The binder covers a mostly helical surface of a polymerase nucleotidyl transferase domain-containing protein from the TACK group, where exposed aromatic and aliphatic side chains lie beside a short strand and loops bearing polar groups. The binder itself is a 91-residue helical miniprotein. Every structure and binding effect described here is computed, and none is measured.

Target sequence: MDEVKLFGSFARGDYAEGSDLDLVVVSRDWEGVNYVERLSLLYKLWDKPLDANFIPLTPEELAERLEASVTLKDASKYWITIYRRDRRREQ

Starting binder: SRELERVLEELLREFRRILAGRFREMLEESPGLSEEDVIRRFTSIFSSLFEEFMSRYTRRLGGRADYDGAALRFARVFRDYLKMIDRLMAQ

A model of the two together, with the target as the first chain:
């Protein structure tokens, strides 16, 4: 997992009781993995009481979608990176 | 924007109906599956329908399609089914 970006009501600060987390999950490990299989894996790993909605993309897919996707373009104006892999540890 | 939502709602209604029917058929034809096997088969069914319906959405709206917004809506259906499967098969 390379990065996780929070968007939607929790990132904007206008959430209500029962609001879902909206998460972009960026990973190179998605390469060659079907979109719904990515969702299946994420929901298998998700063990929190708060519901989440995922957009699982490779870094390359995210870059492409930022140029074309209304949802991701809008989210990118305010999203919060809540996890980022520390590449210095890998070297 | 109103047209985008109307088209998406129409497609989601049809999608839910077809998905429910195929899920019921799968359970009836394969009694005794483990939860893991039910999720695997459901994920395959869902993936095929998701690809078909996202293609229909983008064809009807062309460059105006909001792919990731629509994908989030379909992903919520996936999540809700996984939660239902877990409840149905818990011992």
């Amino acid at each position: 997992m390379d990065e996780v970006k929070l968007f939607g009501s929790f990132a904007r600060g206008d959430y209500a009781e029962g609001s879902d987390l909206d998460l972009v999950v960026v990973s190179r490990d998605w390469e060659g993995v079907n979109y719904v299989e990515r969702l299946s894996l994420l929901y298998k790993l998700w063990d929190k009481p708060l519901d989440a909605n995922f957009i699982p993309l490779t870094p390359e897919e995210l870059a492409e979608r930022l140029e074309a996707s209304v949802t991701l373009k809008d989210a990118s104006k305010y999203w919060i990176t809540i996890y980022r892999r520390d590449r210095r540890r890998e070297q | 924007s109103r047209e985008l939502e109307r088209v998406l709602e129409e497609l989601l209604r049809e999608f839910r109906r077809i998905l429910a029917g195929r899920f019921r058929e799968m359970l009836e034809e394969s009694p005794g599956l483990s939860e893991e096997d039910v999720i695997r088969r459901f994920t395959s069914i869902f993936s095929s329908l998701f690809e078909e319906f996202m293609s229909r959405y983008t064809r009807r709206l062309g460059g105006r399609a909001d792919y990731d917004g629509a994908a989030l809506r379909f992903a919520r259906v996936f999540r809700d089914y996984l939660k239902m499967i877990d409840r149905l098969m818990a011992q």

At the outset, the binder's second helix rests against target Tyr35 and Val36, while its third runs from target Arg65 and Thr71 past Leu39 to Tyr43 and Asp51. Mutations are always in the binder. Each mutant is compared with the parent, meaning the best design so far.

What outcome would you predict for K83G on complex formation? It is predicted to be essentially unaffected. Binder Lys83, late in the third helix, forms a salt bridge with target Asp51, and glycine keeps no steady contact. The bridge appears dispensable, perhaps because an exposed ion pair gains little over hydration. The parent stays.

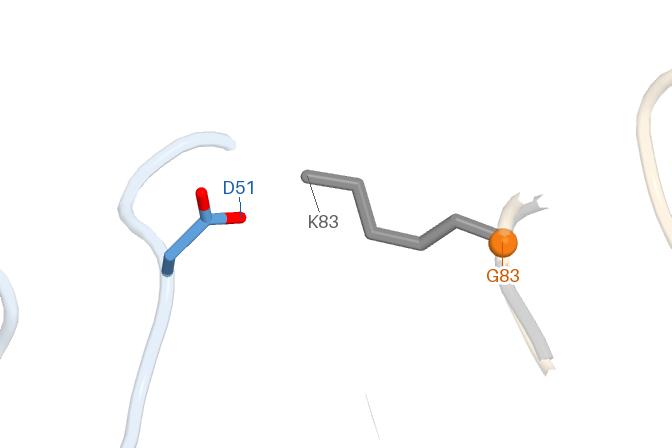
K83G beside target Asp51, with the old side chain in gray, the new in orange and the target's residues in blue. Here and below, any dashes link polar atoms that lie close in one sampled model; a bond that most other predictions lack is treated as absent in the text.

Should we worry that Y67W might wreck binding? No, the model says it should enhance it. At the start of the binder's third helix, Tyr67 lies against target Arg65. Tryptophan keeps that contact and also reaches target Tyr35. Its broader ring plausibly covers more surface, and it suits both an aromatic neighbour and an arginine. This mutant becomes the parent.

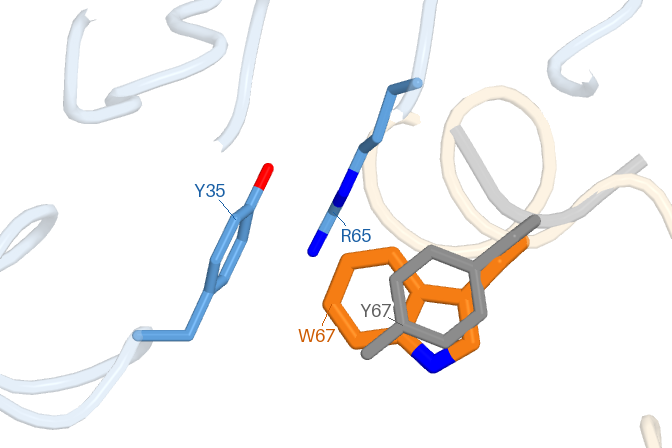
Y67W with target Tyr35 and Arg65.

How would I39V change the interaction with the target? By prediction, it likely wouldn't. Neither isoleucine nor valine at this position in the binder's second helix touches the target steadily, so removing a methyl group costs nothing evident. The mutation is not kept.

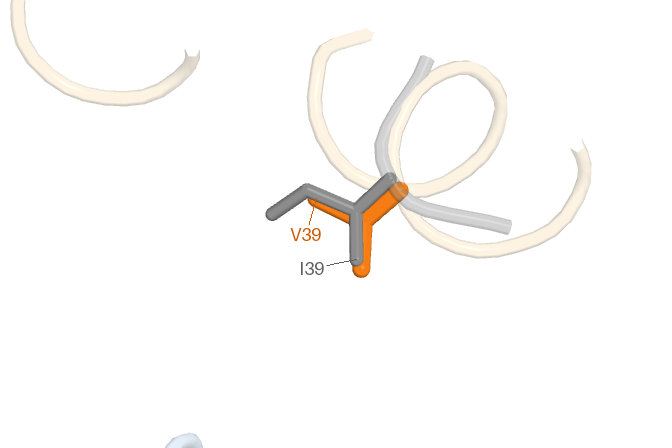
I39V, with no target residue near enough to draw.

Is binding lost with F46L/A75G/R76N/F78I? Yes, predicted binding declines. Binder Leu46 only grazes target Val36, which Phe46 packed against, and Gly75 scarcely reaches target Leu39. Asn76 gives up the arginine's salt bridge to target Asp20, while Ile78 holds target Val36 and Leu39 but lets go of Ser40 and Tyr43. New hydrogen bonds form elsewhere, yet the combined loss from these smaller side chains probably outweighs them. The parent stays.

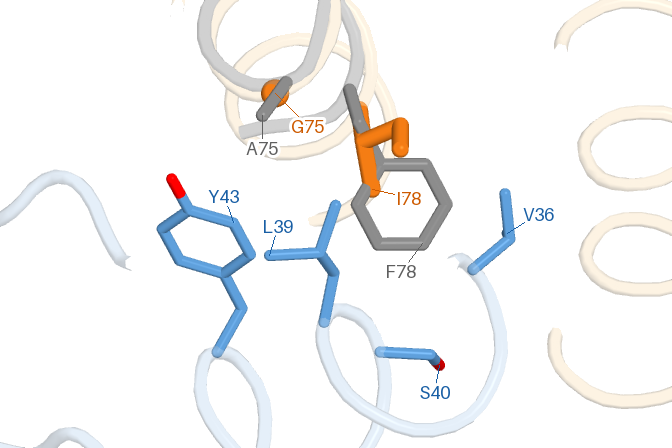
F78I and A75G with target Val36, Leu39, Ser40 and Tyr43.

With F78Y, is binding tightened or loosened? Seemingly neither, in the prediction. Binder Phe78, midway along the third helix, lies across target Val36, Leu39, Ser40 and Tyr43. Tyrosine adds a hydrogen bond to Ser40 but loses Val36, which may amount to an even trade. The parent keeps phenylalanine.

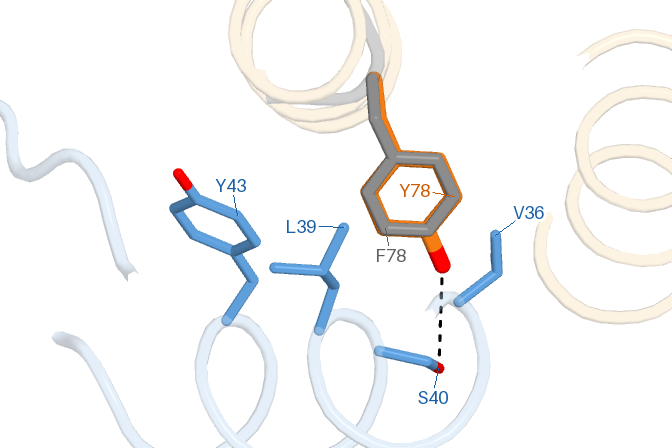
F78Y with target Val36, Leu39, Ser40 and Tyr43.

Could F50I/L72A/F78E/R79Y weaken the interaction? Yes, it is predicted to weaken greatly, and the mutant cannot be placed reliably on the target. In the parent, Phe50 covers target Tyr35 and Val36, Leu72 sits against target Phe7, Asn53 and Ile55, and Arg79 pairs with target Asp20. Disturbing all these while putting a charge at the largely nonpolar site of binder position 78 probably removes too much support. The mutant is dropped.

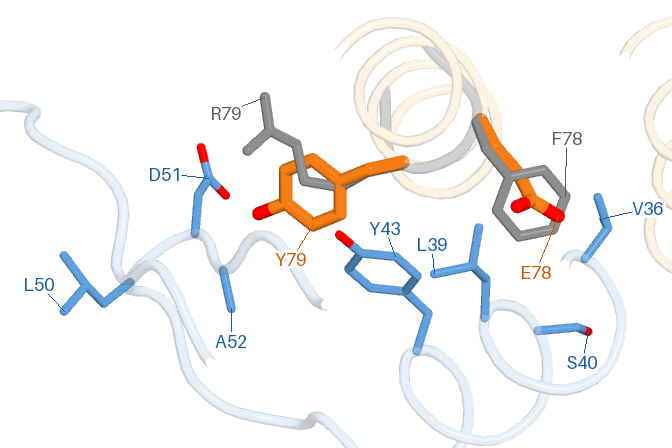
R79Y and F78E laid onto the parent's pose, near target Leu39, Tyr43, Asp51 and Ala52.

Predict the effect of F50N/L72V/R76I/F78I on complex formation. It is predicted to be strongly disfavoured, with no dependable docking. Binder Asn50 replaces a ring with a small polar group, Val72 shortens a hydrophobic contact, and Ile76 cannot pair with target Asp20. The incoming valine and isoleucines are also β-branched, which suits helices less well. As in the previous mutant, binder positions 50, 72 and 78 change together, so their effects cannot be separated. The parent stays.

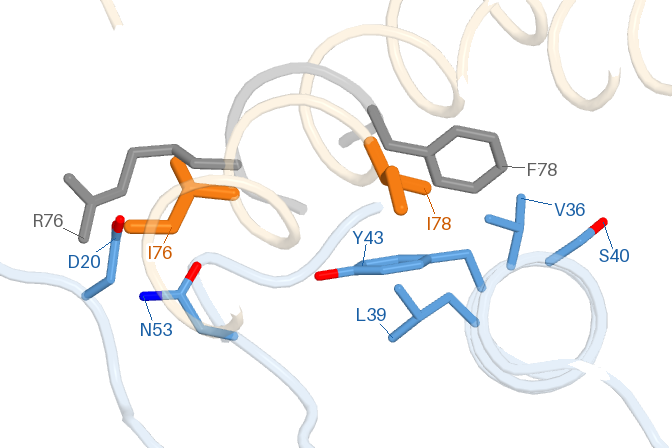
F78I and R76I with target Asp20, Leu39, Tyr43 and Asn53.

Is there reason to fear that D68G might wreck binding? No, it seems to leave predicted binding alone. Binder Asp68 forms a salt bridge with target Arg65, hydrogen-bonds to Ser69 and packs against Thr71 and Leu72. Glycine retains only a backbone hydrogen bond to Ser69, and nearby contacts slip too. However, binder Thr43 and Ser47 gain contacts around target Asn34, Val36 and Glu37, so a small shift may compensate. The mutation is not kept.

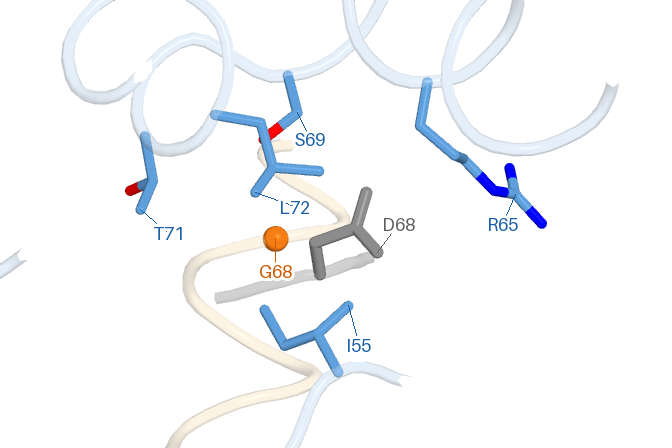
D68G with target Arg65, Ser69, Thr71 and Leu72.

How would S47A/W67P/A75G/R87P change the interaction? It would weaken it severely, according to the model. Binder Ala47 still meets target Val36, but Pro67 loses the tryptophan's hold on target Tyr35 and Arg65, and Gly75 only brushes target Leu39 and Tyr43. Binder position 87 makes no steady contact either way, though proline there could disrupt the third helix. The lost ring and the prolines are reasonable suspects, and the mutant is set aside.

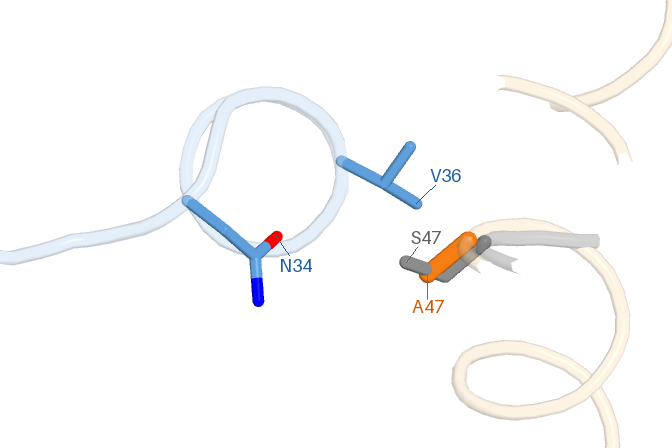
S47A with target Asn34 and Val36.

Does W67E/D68E/F78L/L88I cost binding? Yes, binding is expected to decline. Binder Glu67 forms a salt bridge with target Arg65 but abandons Tyr35. Glu68 keeps the aspartate's contacts and adds target Ile55, Leu78 holds only target Leu39 and Tyr43, and position 88 remains off the interface. An ion pair may be a poor substitute for the tryptophan's broad face, though the other mutations could contribute. The parent stays.

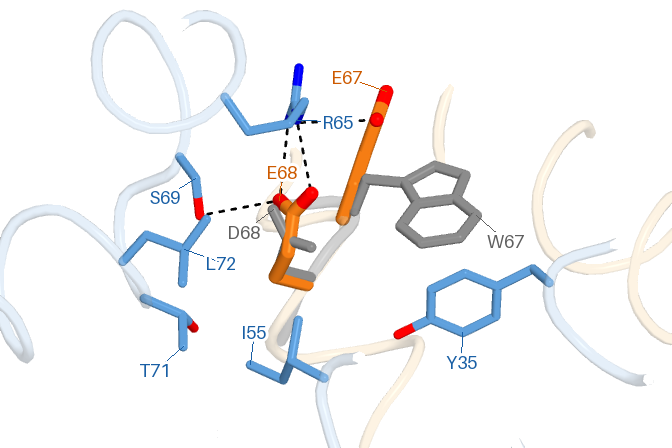
D68E and W67E with target Tyr35, Ile55, Arg65 and Ser69.

With F78L alone, is binding tightened or loosened? Neither, by the look of the prediction. Leucine gives up target Val36 and Ser40 but keeps Leu39 and Tyr43, while binder Asp66 gains contact with target Val70. An aromatic ring thus appears unnecessary here, and the previous decline probably involves the other mutations. The parent is unchanged.

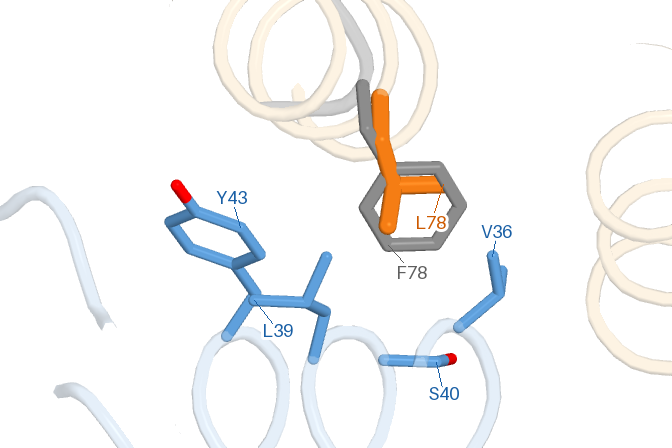
F78L with target Val36, Leu39, Ser40 and Tyr43.

Could W67E/A75G/R76A/F78R weaken the interaction? Yes, the predicted weakening is large, and no trustworthy complex emerges. The binder loses the ring that meets target Tyr35, the methyl group against target Leu39 and the Arg76 bridge to target Asp20. Arg78 also brings a charge to a mostly hydrophobic patch. These costs may accumulate, and the mutant goes no further.

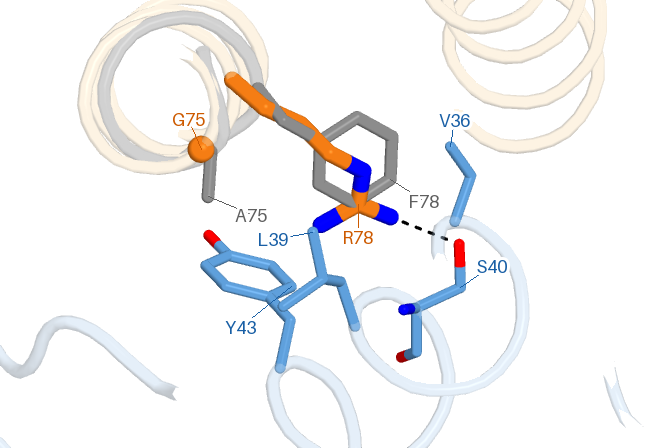
F78R and A75G with target Val36, Leu39, Ser40 and Tyr43.

What would D66T/W67R/D68A/F78M do to complex formation? It is predicted to be heavily disfavoured, leaving the binder's placement uncertain. In the parent, Asp66, in the loop before the third helix, hydrogen-bonds to target Thr71, including its backbone. That residue changes just as binder Arg67 puts a positive charge near target Arg65 and Ala68 removes a negative one. Repulsion and lost hydrogen bonds seem likelier causes than the still hydrophobic Met78. The parent stays.

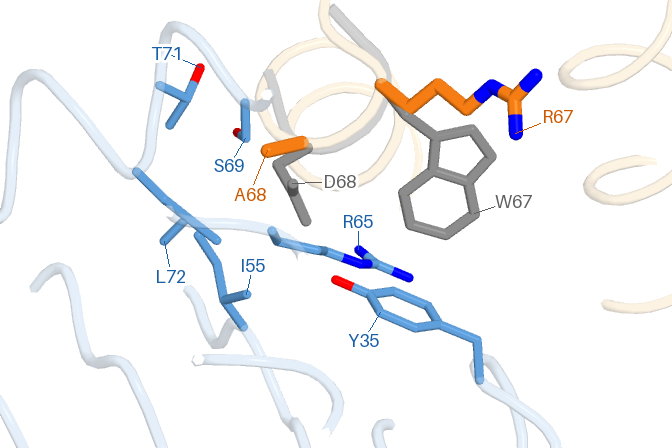
D68A and W67R laid onto the parent's pose, near target Tyr35, Arg65, Ser69 and Thr71.

Should we be worried that D68Q might ruin binding? No, computed binding stays about the same. Glutamine trades the salt bridge for hydrogen bonds to target Tyr35 and Arg65, and packs against target Ile55 and Leu72. Binder Asp66 picks up target Ser69, while binder Gly69 loses its bond to Thr71. Together with D68G, this suggests that position 68 needs no charge. The parent keeps aspartate.

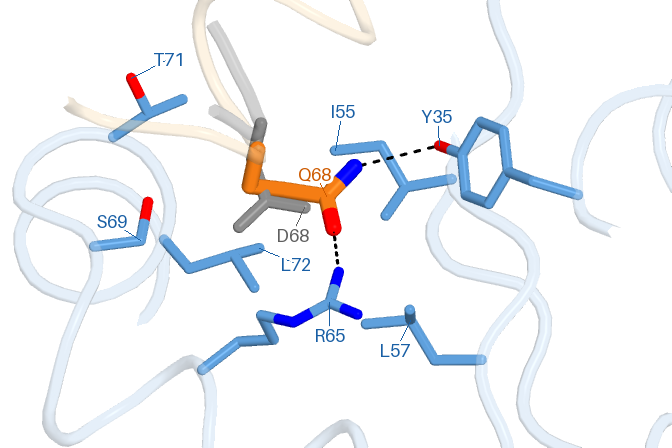
D68Q with target Tyr35, Ile55, Arg65 and Leu72.

How would G69S/A71K/L72R/K83R change the interaction? It would weaken it sharply in the model, which finds no convincing arrangement. Binder Gly69 normally bonds through its backbone to target Thr71, Ala71 fits against target Tyr35, and Leu72 meets target Phe7 and Ile55. Long, charged side chains at 71 and 72 probably suit these nonpolar contacts badly. K83R is a conservative change at a position that already tolerates glycine. The mutant is discarded.

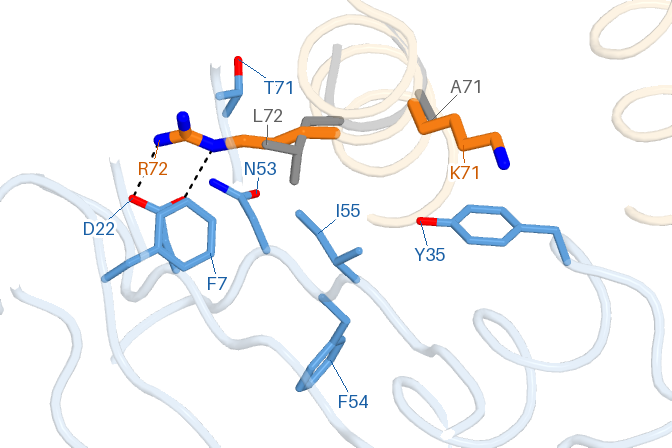
L72R and A71K with target Phe7, Tyr35, Asn53 and Ile55.

Is binding lost with S44R/S47A/A75G/F78L? No, it is predicted to improve. Binder Arg44 makes no steady contact, Ala47 stays on target Val36, Gly75 barely meets the target, and Leu78 retains only target Leu39. Elsewhere, binder Thr43 hydrogen-bonds to target Ser40, Arg79 bonds to the backbone of target Ala52, and Asp66 reaches target Val70. Smaller side chains may let the helices settle closer, but the same hydrogen bonds appear in the weaker F46L/A75G/R76N/F78I, so they cannot be the whole explanation. All four mutations pass into the new parent.

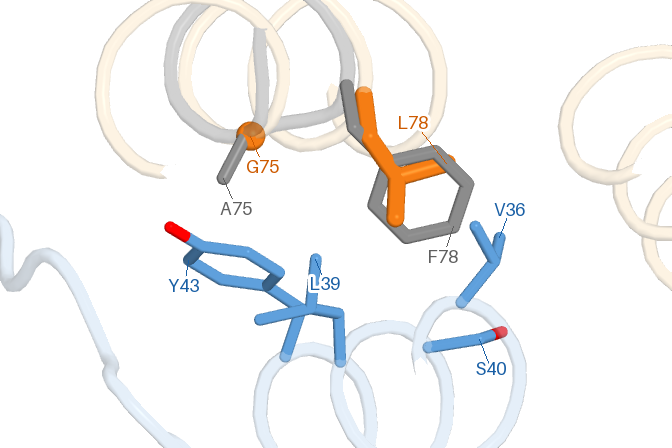
F78L and A75G with target Val36, Leu39, Ser40 and Tyr43.

With T43V/A47F/A71M/L72M, is binding tightened or loosened? Loosened considerably, by the look of the model. Binder Val43 lacks the hydroxyl that bonded to target Ser40. Phe47 reaches target Asn34 as well as Val36, Met71 stays on target Tyr35, and Met72 exchanges target Asn53 for Asp22. Meanwhile, binder Phe50 loses target Tyr35 and Asp66 loses the backbone of target Thr71, suggesting that the added bulk pries the surfaces apart. The parent stays.

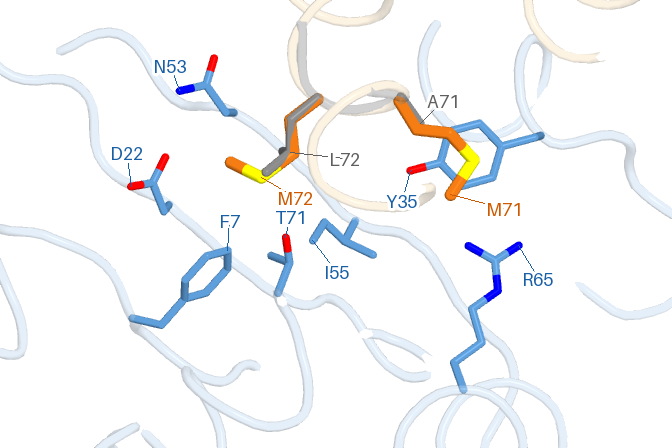
L72M and A71M with target Phe7, Asp22, Tyr35 and Ile55.

Could D68A/G75D/L78I/R79I weaken the interaction? Yes, it likely does, and by a wide predicted margin. Binder Ala68 loses target Arg65, Asp75 hydrogen-bonds to target Tyr35 but places a charge against Leu39, and Ile78 touches target Val36 and Leu39. Ile79 keeps only target Tyr43, forfeiting the arginine's links to Asp20, Asp51, Ala52 and Asn53. Since binder position 68 tolerates glycine in an earlier parent, the lost arginine and the poorly placed aspartate are stronger suspects. None of these mutations is kept.

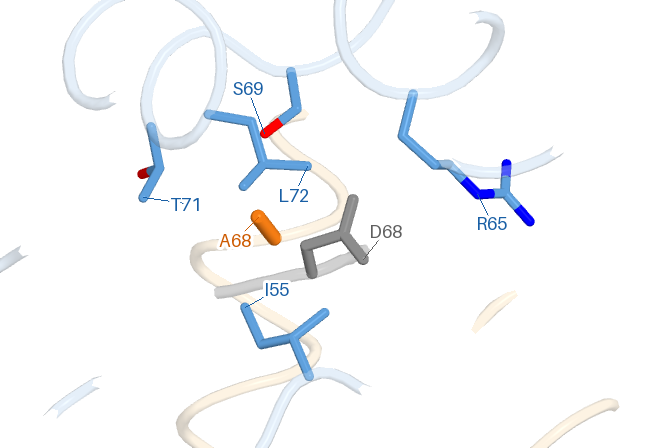
D68A with target Arg65, Ser69, Thr71 and Leu72.

Predict the outcome of R24E/E36D/E51N/V77I on complex formation. It is predicted to be favoured. Binder Asp36, in the second helix, forms a salt bridge with target Lys44, where glutamate had no steady partner. Binder positions 24, 51 and 77 have no steady target contact before or after. The shorter acid may position its charge better, although indirect effects of the other mutations cannot be excluded. All four are carried forward.

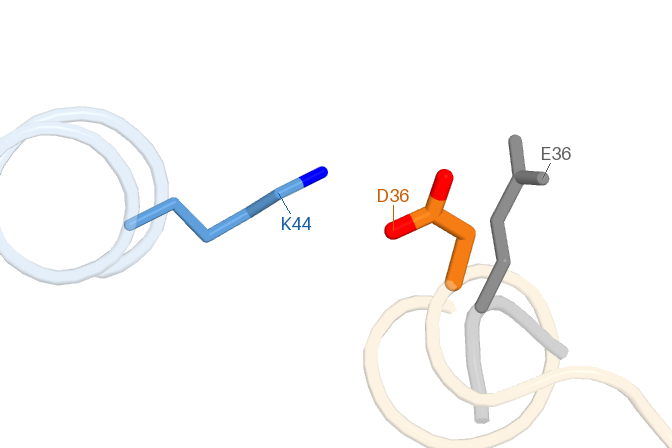
E36D with target Lys44.

This last mutant is the best design overall. Relative to the start it carries R24E/E36D/S44R/S47A/E51N/Y67W/A75G/V77I/F78L, and it is predicted to bind far better, with a confidently modelled interface.

Final binder: SRELERVLEELLREFRRILAGRFEEMLEESPGLSEDDVIRRFTRIFASLFNEFMSRYTRRLGGRADWDGAALRFGRILRDYLKMIDRLMAQ

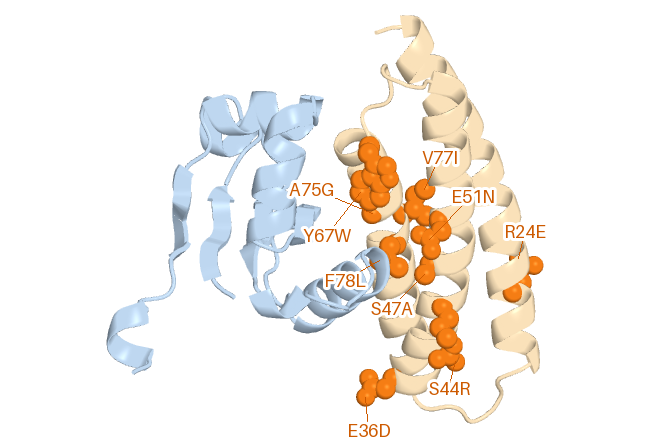
The final complex, with the target in pale blue, the binder in pale orange and side chains that differ from the start as orange spheres.

On this target, the predictions favour a hydrophobic centre with well-placed polar partners around it. The clearest preference is for tryptophan at binder position 67, spanning target Tyr35 and Arg65. The best design also retains Phe46 and Phe50 over target Val36, Leu72 against target Phe7 and Ile55, and Leu82 against target Tyr43. Binder positions 47, 69, 71 and 75 stay small, while 78 accepts phenylalanine, tyrosine or leucine against target Leu39.

Among polar contacts, the predictions favour keeping binder Arg79 by target Asp20 and the neighbouring strand, Asp66 at target Thr71, Thr43 at target Ser40 and Asp36 at target Lys44. The salt bridges from binder Asp68 and Lys83 each appear optional. They disfavour charges at binder positions 71, 72, 75 and 78, extra bulk at 47 and 71, proline in the third helix, and replacing Phe50, Trp67, Leu72 or Arg79. These warnings come from mutations made in groups, so each is less certain than a result from a single substitution.